Client: The target is a Roadblock/LAMTOR2 domain-containing protein from Archaea: MIEKPLEELSWIEGVREIYVVSQEGFVLFKRGESGEDVAQTLVGYLNNIGLKETELGDLEFGIFDGEKMSSIVVLGKRISLVVFLESEFSLAFTIKKAKEAVQKIESLI

The starting nanobody, numbered sequentially, is: QVQLVESGGGSVQAGGSLRLSCAASGTTDNFYAMGWFRQAPGKEREGVAALITVLDETYYADSVKGRFTVSLDNAKNTVYLQMNSLKPEDTALYYCAAVRRGGIFFGGSGAFSYWGQGTQVTVSA

Predicted starting complex, target first:
């Protein structure tokens, strides 16, 4: 059921791995072999850095740049989506598609 | 080194307009987001408006929606806050802030790591 939004994300050029992580930190779905621990760590970090709702809105996403890869984390209400994207490809496009995917996944669960 | 310098503050009567400027040393391509915050005496600093440069999206506090507009001029490395229909409760010290590239940032609540010195806005009844 949520496999279709994940498959569509995987078609984006430069996307290498995708993880869906629950509020409790469990990996619910994945496309990738090596990034699970990193994905869980990044979601845990964003959920625990103590940022609070401001008048400008809630925490929605984070970007963790590496030399060759960017890690994009999009926070939903019940799940978070982690996408590993090669650094030469568009962050803006991938973030927008990841935000759409989170909304679709949450409508299905 | 990134430095943010605000200008354009001043005194105006209620209903008036002001345009704040924030000049950034370096290029705005090094920022994921830029924003405006304000602090009135005895109150906590609060977010006013933000431009998420990596997504080309803008965010506004409910108290300023429809009255304030944030924009960026890449050629001048300058972010602006156009403030219209000003009210006495808009009186505050206004700060420009930025989220550096390669850091963590969020929609309208990003982790801002660079801050200006502030420019005073005073709105008389």
């Amino acid at each position: 059921m949520i496999e279709k939004p994940l498959e569509e994300l995987s078609w984006i050029e430069g996307v290498r791995e995708i993880y869906v992580v629950s509020q409790e930190g469990f990996v619910l779905f994945k496309r990738g072999e090596s990034g699970e621990d990193v994905a869980q760590t990044l979601v845990g970090y964003l959920n625990n850095i103590g940022l609070k709702e401001t008048e400008l809105g809630d925490l929605e996403f984070g970007i963790f740049d590496g030399e060759k890869m960017s890690s994009i984390v999009v926070l939903g209400k019940r799940i978070s989506l982690v996408v590993f994207l090669e650094s030469e490809f568009s962050l803006a496009f991938t973030i927008k598609k990841a935000k759409e995917a989170v909304q679709k996944i949450e409508s299905l669960i | 080194q990134v430095q943010l310098v605000e200008s354009g503050g001043g005194s105006v009567q209620a209903g008036g307009s002001l345009r704040l400027s924030c000049a950034a040393s370096g290029t705005t391509d090094n920022f994921y987001a830029m924003g405006w915050f304000r602090q009135a005496p005895g109150k906590e600093r609060e977010g006013v408006a933000a431009l998420i440069t990596v997504l080309d999206e803008t965010y506004y506090a409910d108290s300023v929606k429809g009255r304030f507009t944030v924009s960026l001029d890449n050629a001048k490395n300058t972010v602006y806050l156009q403030m219209n229909s000003l009210k006495p409760e808009d009186t505050a010290l206004y700060y420009c802030a930025a989220v550096r590239r390669g850091g963590i940032f969020f929609g309208g609540s990003g982790a801002f790591s660079y801050w200006g010195q502030g420019t005073q806005v005073t709105v008389s009844a």

Where is the site?

Consultant: It spans the target's F61–D65 strand, the preceding loop, and helical residues including L46, I49, L91 and I95. All structures and binding outcomes here are computed, not measured. Each step's substitutions are made in the binder's best design so far, the parent.

Client: What's the outcome of I52W+E57D+G103K? I52 grazes target F61, G103 grazes I63, and E57 forms a salt bridge with K99.

Consultant: A predicted reduction. No reliable pose emerges, so the cause is unclear.

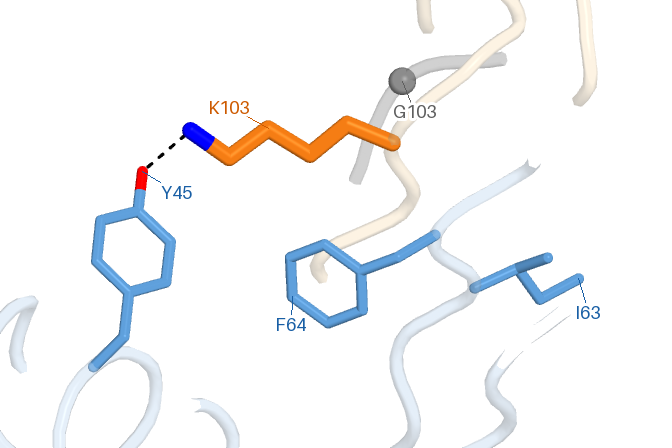
G103K near target Y45, I63 and F64, with the old side chain gray, the new orange and target residues blue. Only one of the repeated predictions is pictured each time, with dashes for its possible hydrogen bonds; the description keeps to bonds found in a majority of the models.

Client: F105 rests on target F61 and I63, F106 on L46, I49, L51 and L59, and S109 on T54, hydrogen-bonding to G57. True or false: F105A+F106D+S109E binds less well.

Consultant: True, far less well in the prediction, with no dependable pose. Trading away both aromatics plausibly strips hydrophobic contact.

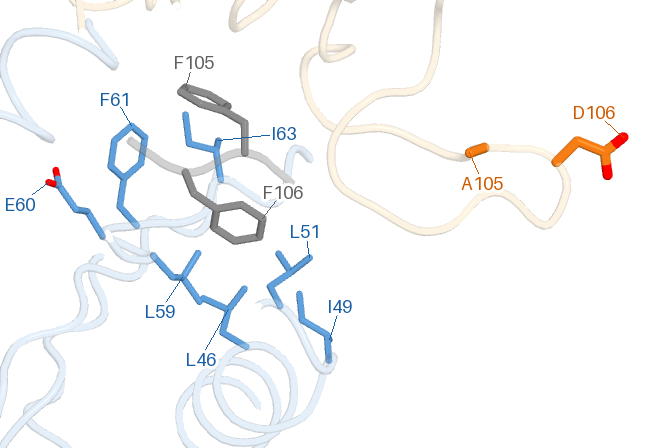
F106D and F105A, overlaid on the parent's pose, near target L46, I49, F61 and I63.

Client: How does V54I+I104M+G107S change binding? V54 contacts target L91, I104 contacts Y45 and F64, and G107 brushes E60.

Consultant: It greatly boosts predicted binding and becomes the parent. I54 makes only light contacts and M104 keeps F64. S107 hydrogen-bonds to the backbone of target D58, E60 and F61, while binder G103 gains a backbone pairing with D65. That network may help, though no substitution is isolated.

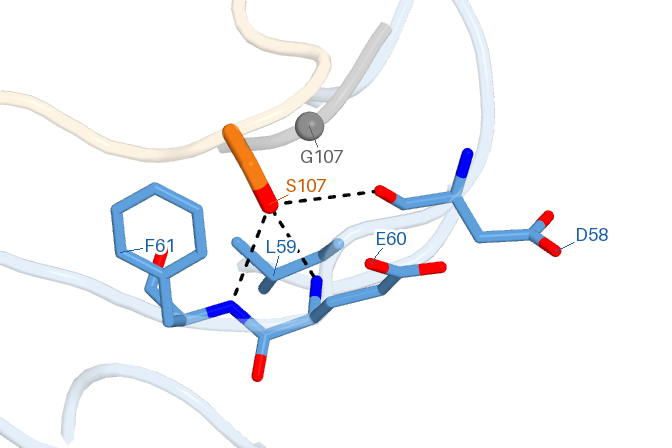
G107S beside target D58, L59, E60 and F61.

Client: Binder I52 now leans on target F61. How does I52L alter the interaction?

Consultant: The modelled interaction is sharply diminished. L52 still meets F61, and binder G108 loses a backbone bond to target E55. Branching may matter, but the contacts hardly explain so large a drop.

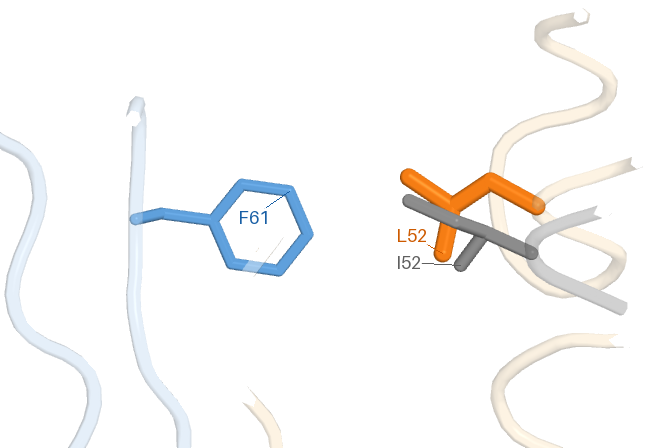
I52L beside target F61.

Client: Where does Y32Q+E57T+S109Y land? Y32 touches target I63 and L91 and hydrogen-bonds to D65, E57 pairs with K99 near E60, and S109 skims E53 and T54.

Consultant: Far below the parent in predicted binding, without a trustworthy pose. Losing the ring or the salt bridge could contribute.

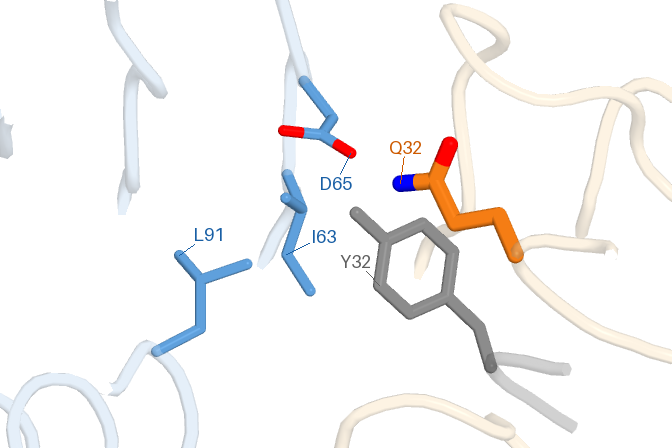
Y32Q near target I63, D65 and L91.

Client: Would I regret ordering R101Y+G108Y? R101 grazes target D65 and L91, and G108 bonds backbone to backbone with E55 and L56.

Consultant: Probably; predicted binding gets much worse. Y101 finds no steady partner, and Y108 gives up those bonds to brush target I49, G50 and L59. This loop may lack room for a ring.

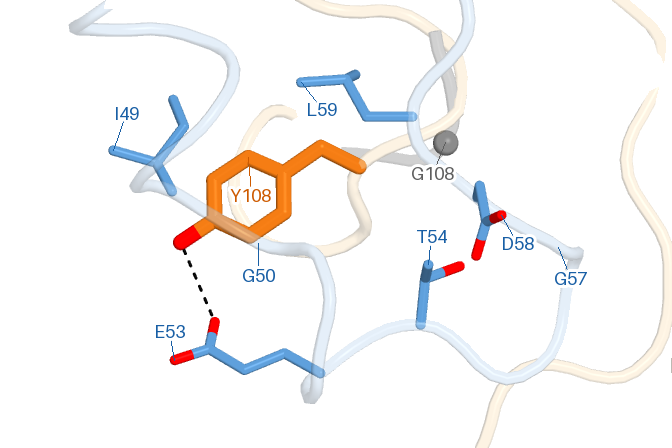
G108Y near target I49, G50, T54 and L59.

Client: Binder G103 hydrogen-bonds through its backbone to target D65, including to its main chain. What's the outcome of G103Y?

Consultant: A reduction in predicted binding. Y103 still bonds to D65, but the main-chain pairing goes. Glycine may permit a conformation that side chains hinder.

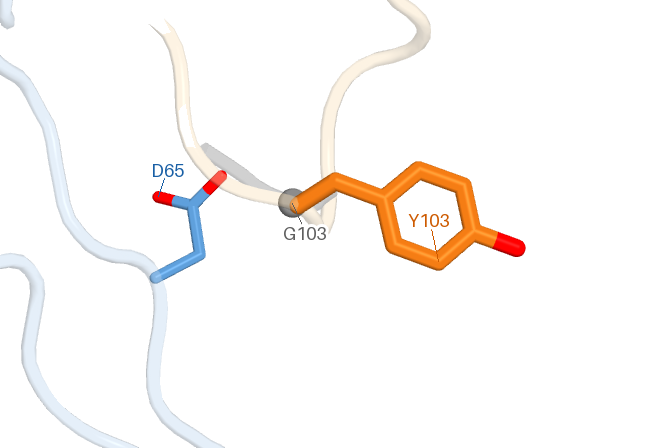
G103Y beside target D65.

Client: True or false: G103T, at that same D65 contact, weakens binding.

Consultant: True, and the predicted loss is large. T103 merely brushes target I63 and D65. Being smaller than tyrosine doesn't help, suggesting that backbone geometry matters more than size.

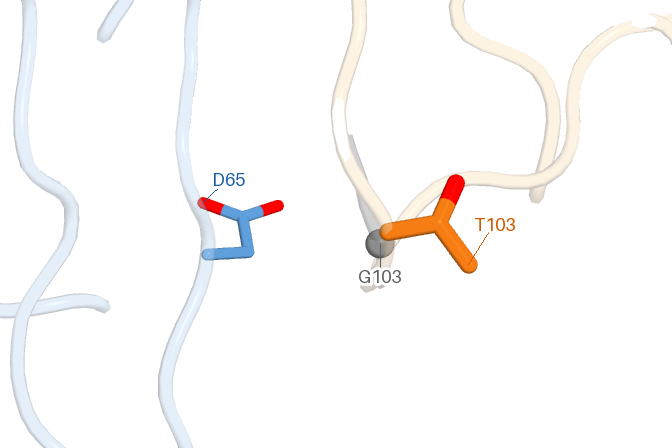
G103T beside target D65.

Client: What does Y32D+Y59D+G108S do? Y32 holds target I63, D65 and L91, Y59 touches L56, and G108 bonds to E55 and L56.

Consultant: It severely erodes predicted binding, leaving no credible pose. The acidic site may repel added aspartates, though G108S could also contribute.

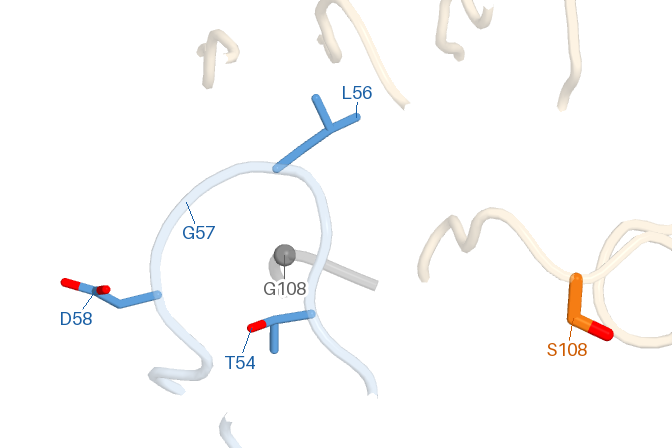
G108S, overlaid on the parent's pose, near target T54, L56, G57 and D58.

Client: Binder L55 nestles among target F61, A92, I95 and K96. How does L55D alter the interaction?

Consultant: It is predicted to be greatly diminished, and the pose becomes uncertain. Burying a charge in this largely hydrophobic patch is probably costly, despite nearby lysines.

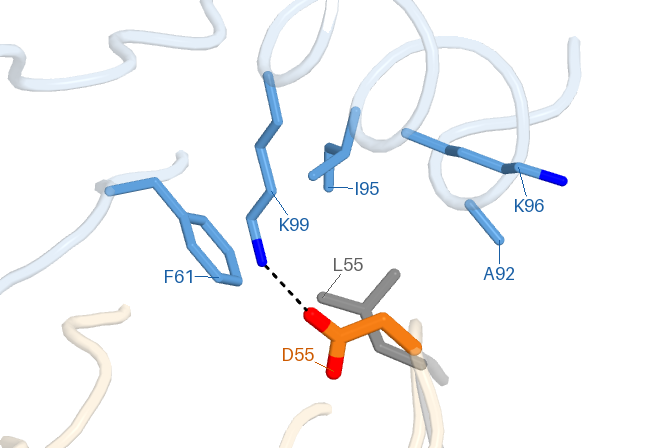
L55D among target F61, A92, I95, K96 and K99.

Client: Binder F106 contacts target Y45, L46, I49, G62 and F64. Where does F106I land?

Consultant: Above the parent in the prediction, so it takes over. I106 keeps Y45, L46 and I49, and binder A50 reaches target L56. A compact hydrophobe may seat the loop better, even with fewer contacts.

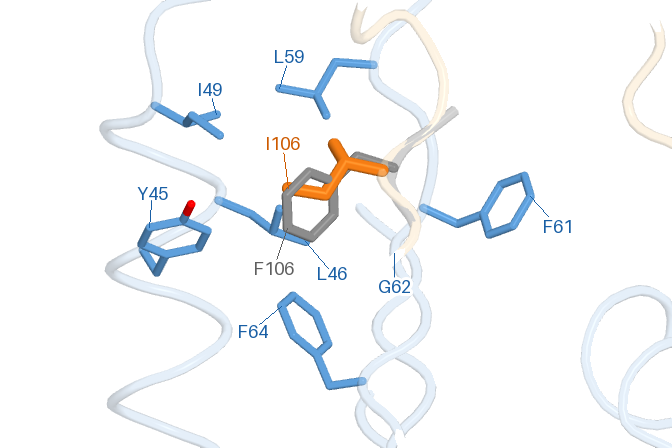
F106I among target Y45, L46, I49 and F64.

Client: Would I regret I106V+S107R+G108A? I106 meets that helix, S107 bonds to target D58, E60 and F61, and G108 to L56.

Consultant: Probably; expected binding falls steeply. V106 moves to target L59 and A108 to L51. R107 gains a salt bridge with E60 and bonds to T54 and L56, which apparently cannot replace the original network.

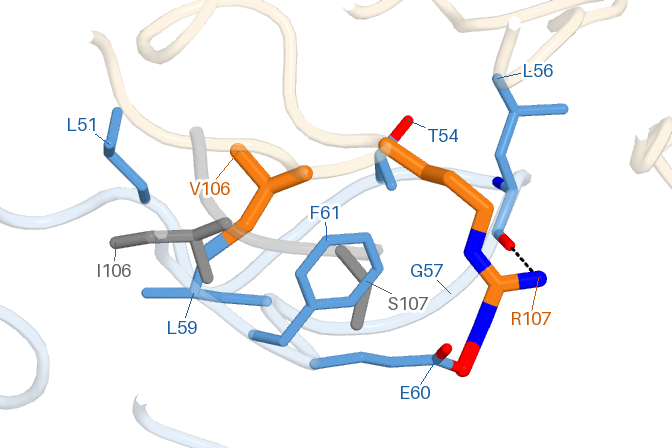
S107R and I106V near target L56, L59 and E60, with the parent overlaid on the new pose.

Client: What's the outcome of L55W+I106Y+A111R? L55 sits by target F61 and I95, I106 by Y45, L46 and I49, and A111 has no lasting contact.

Consultant: A large predicted reduction, with no settled pose. The bigger rings may crowd both hydrophobic patches.

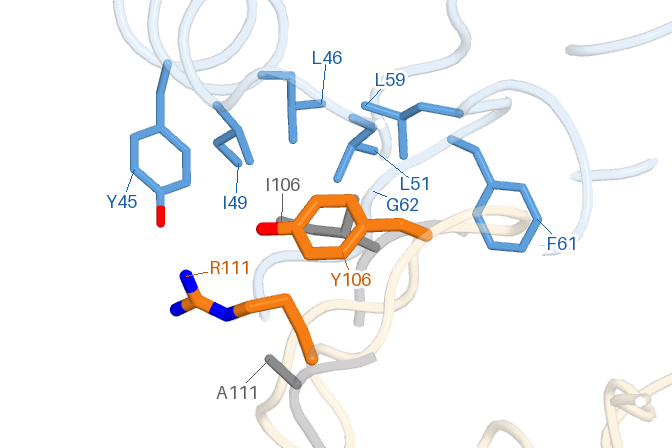
I106Y and A111R, with target Y45, L46, I49 and F61.

Client: True or false: L55Y, replacing the leucine against target F61, A92, I95 and K96, weakens binding.

Consultant: True, as modelled. Y55 keeps the first three and hydrogen-bonds to K99. Leucine's shape seemingly suits the patch better than an added polar bond does.

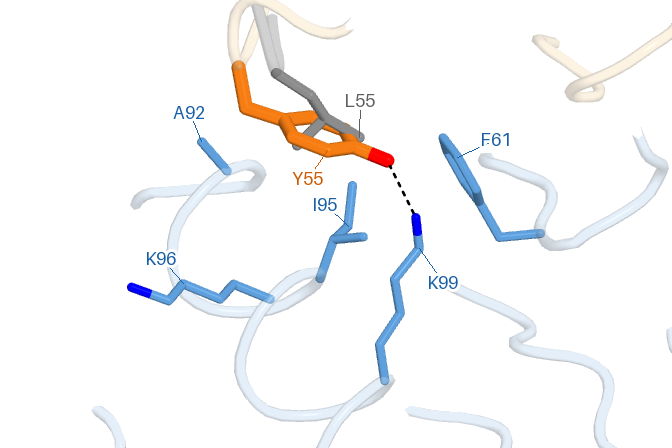
L55Y among target F61, A92, I95 and K99.

Client: How does I106F+S107T+S109L change binding? I106 touches target Y45, L46 and I49, S107 grips the D58, E60 and F61 backbone, and S109 has no stable partner.

Consultant: It erodes predicted binding. T107 preserves the bonds, L109 reaches target I49 and T54, and F106 swaps Y45 for L59. Undoing F106I is a plausible cause.

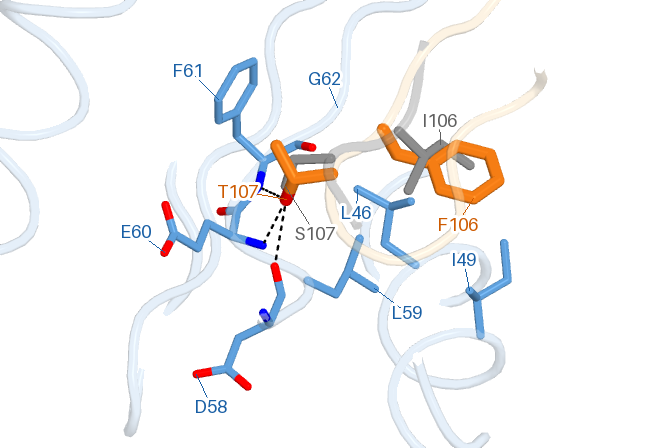
S107T and I106F near target L46, I49, D58, E60 and F61.

Client: Binder Y59 lies against target L56 and G57, while F112 makes no steady contact. How does Y59V+F112Y alter the interaction?

Consultant: The computed interaction is enhanced, making this the parent. V59 keeps L56 and Y112 still has no regular partner, so the contacts leave the gain unexplained.

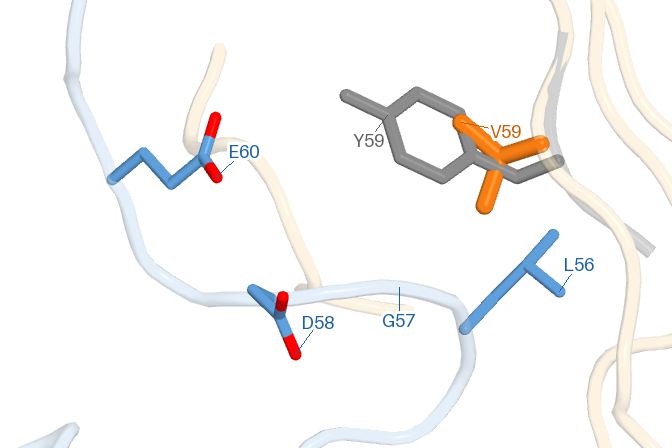
Y59V near target L56, G57, D58 and E60.

Client: Where does R101E+S107Y+G108Y land? R101 skims target D65 and L91, S107 bonds to D58, E60 and F61, and G108 to E55 and L56.

Consultant: Far below the parent, by prediction. E101 has no steady contact, Y107 spreads across the target loop and bonds to E55, and Y108 meets T54. The original hydrogen bonds are lost, as is binder Y32's bond to D65, and broader contact seems a poor replacement.

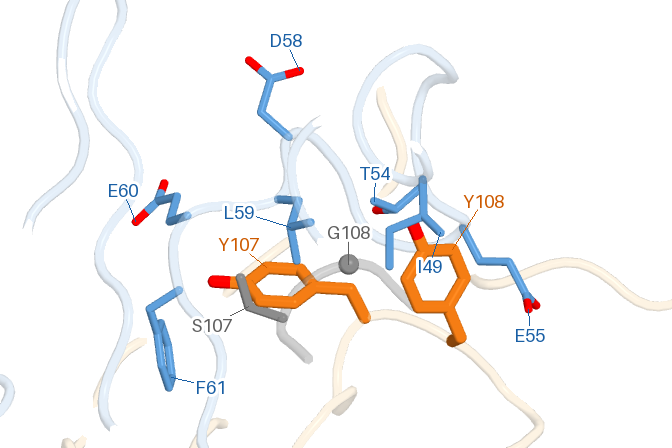
S107Y and G108Y near target T54, E55, D58, E60 and F61.

Client: Would I regret S107T alone, given serine's bonds to target D58, E60 and F61?

Consultant: Not really; predicted binding is about the same, and the parent stays. T107 makes the same bonds, presumably because it keeps a short-reaching hydroxyl.

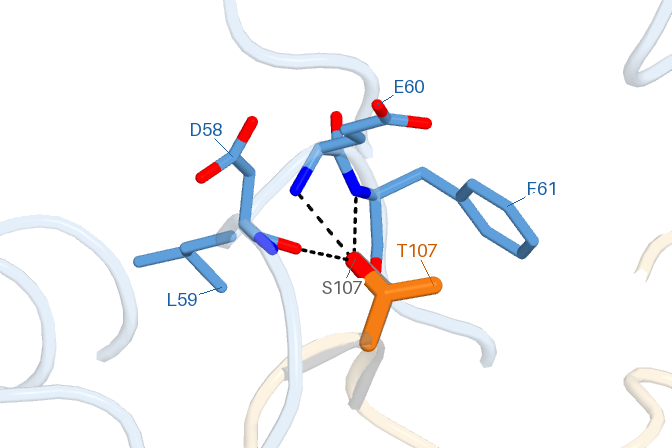
S107T beside target D58, L59, E60 and F61.

Client: Which design is best overall?

Consultant: The one carrying V54I+Y59V+I104M+F106I+G107S+F112Y, predicted to bind far better than the start, with a confidently modelled interface: QVQLVESGGGSVQAGGSLRLSCAASGTTDNFYAMGWFRQAPGKEREGVAALITILDETVYADSVKGRFTVSLDNAKNTVYLQMNSLKPEDTALYYCAAVRRGGMFISGSGAYSYWGQGTQVTVSA

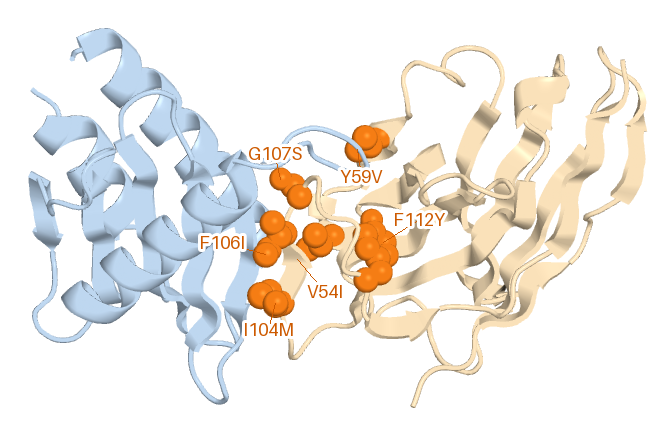
The final complex, target pale blue and binder pale orange, with side chains that differ from the start as orange spheres.

Client: What does this target want from a binder?

Consultant: The predictions favor a CDR3 that follows the target's exposed backbone: glycine at 103 against D65, and serine or threonine at 107 against D58, E60 and F61. G108 pairs with target E55 and L56, though the evidence for keeping it comes only from combined substitutions.

They also favor well-fitted hydrophobes: I106 against target Y45 and L46, L55 against F61, A92 and I95, and isoleucine over leucine at 52. The best design adds M104 on target F64, F105 on F61, Y32 on I63, D65 and L91, and a framework salt bridge from R45 to target E55, none tested alone.

Avoid side chains at 103 and charge or a large ring at 55, and be wary of bulk at 106–108. Extra contacts tend not to pay when they displace the backbone hydrogen bonds.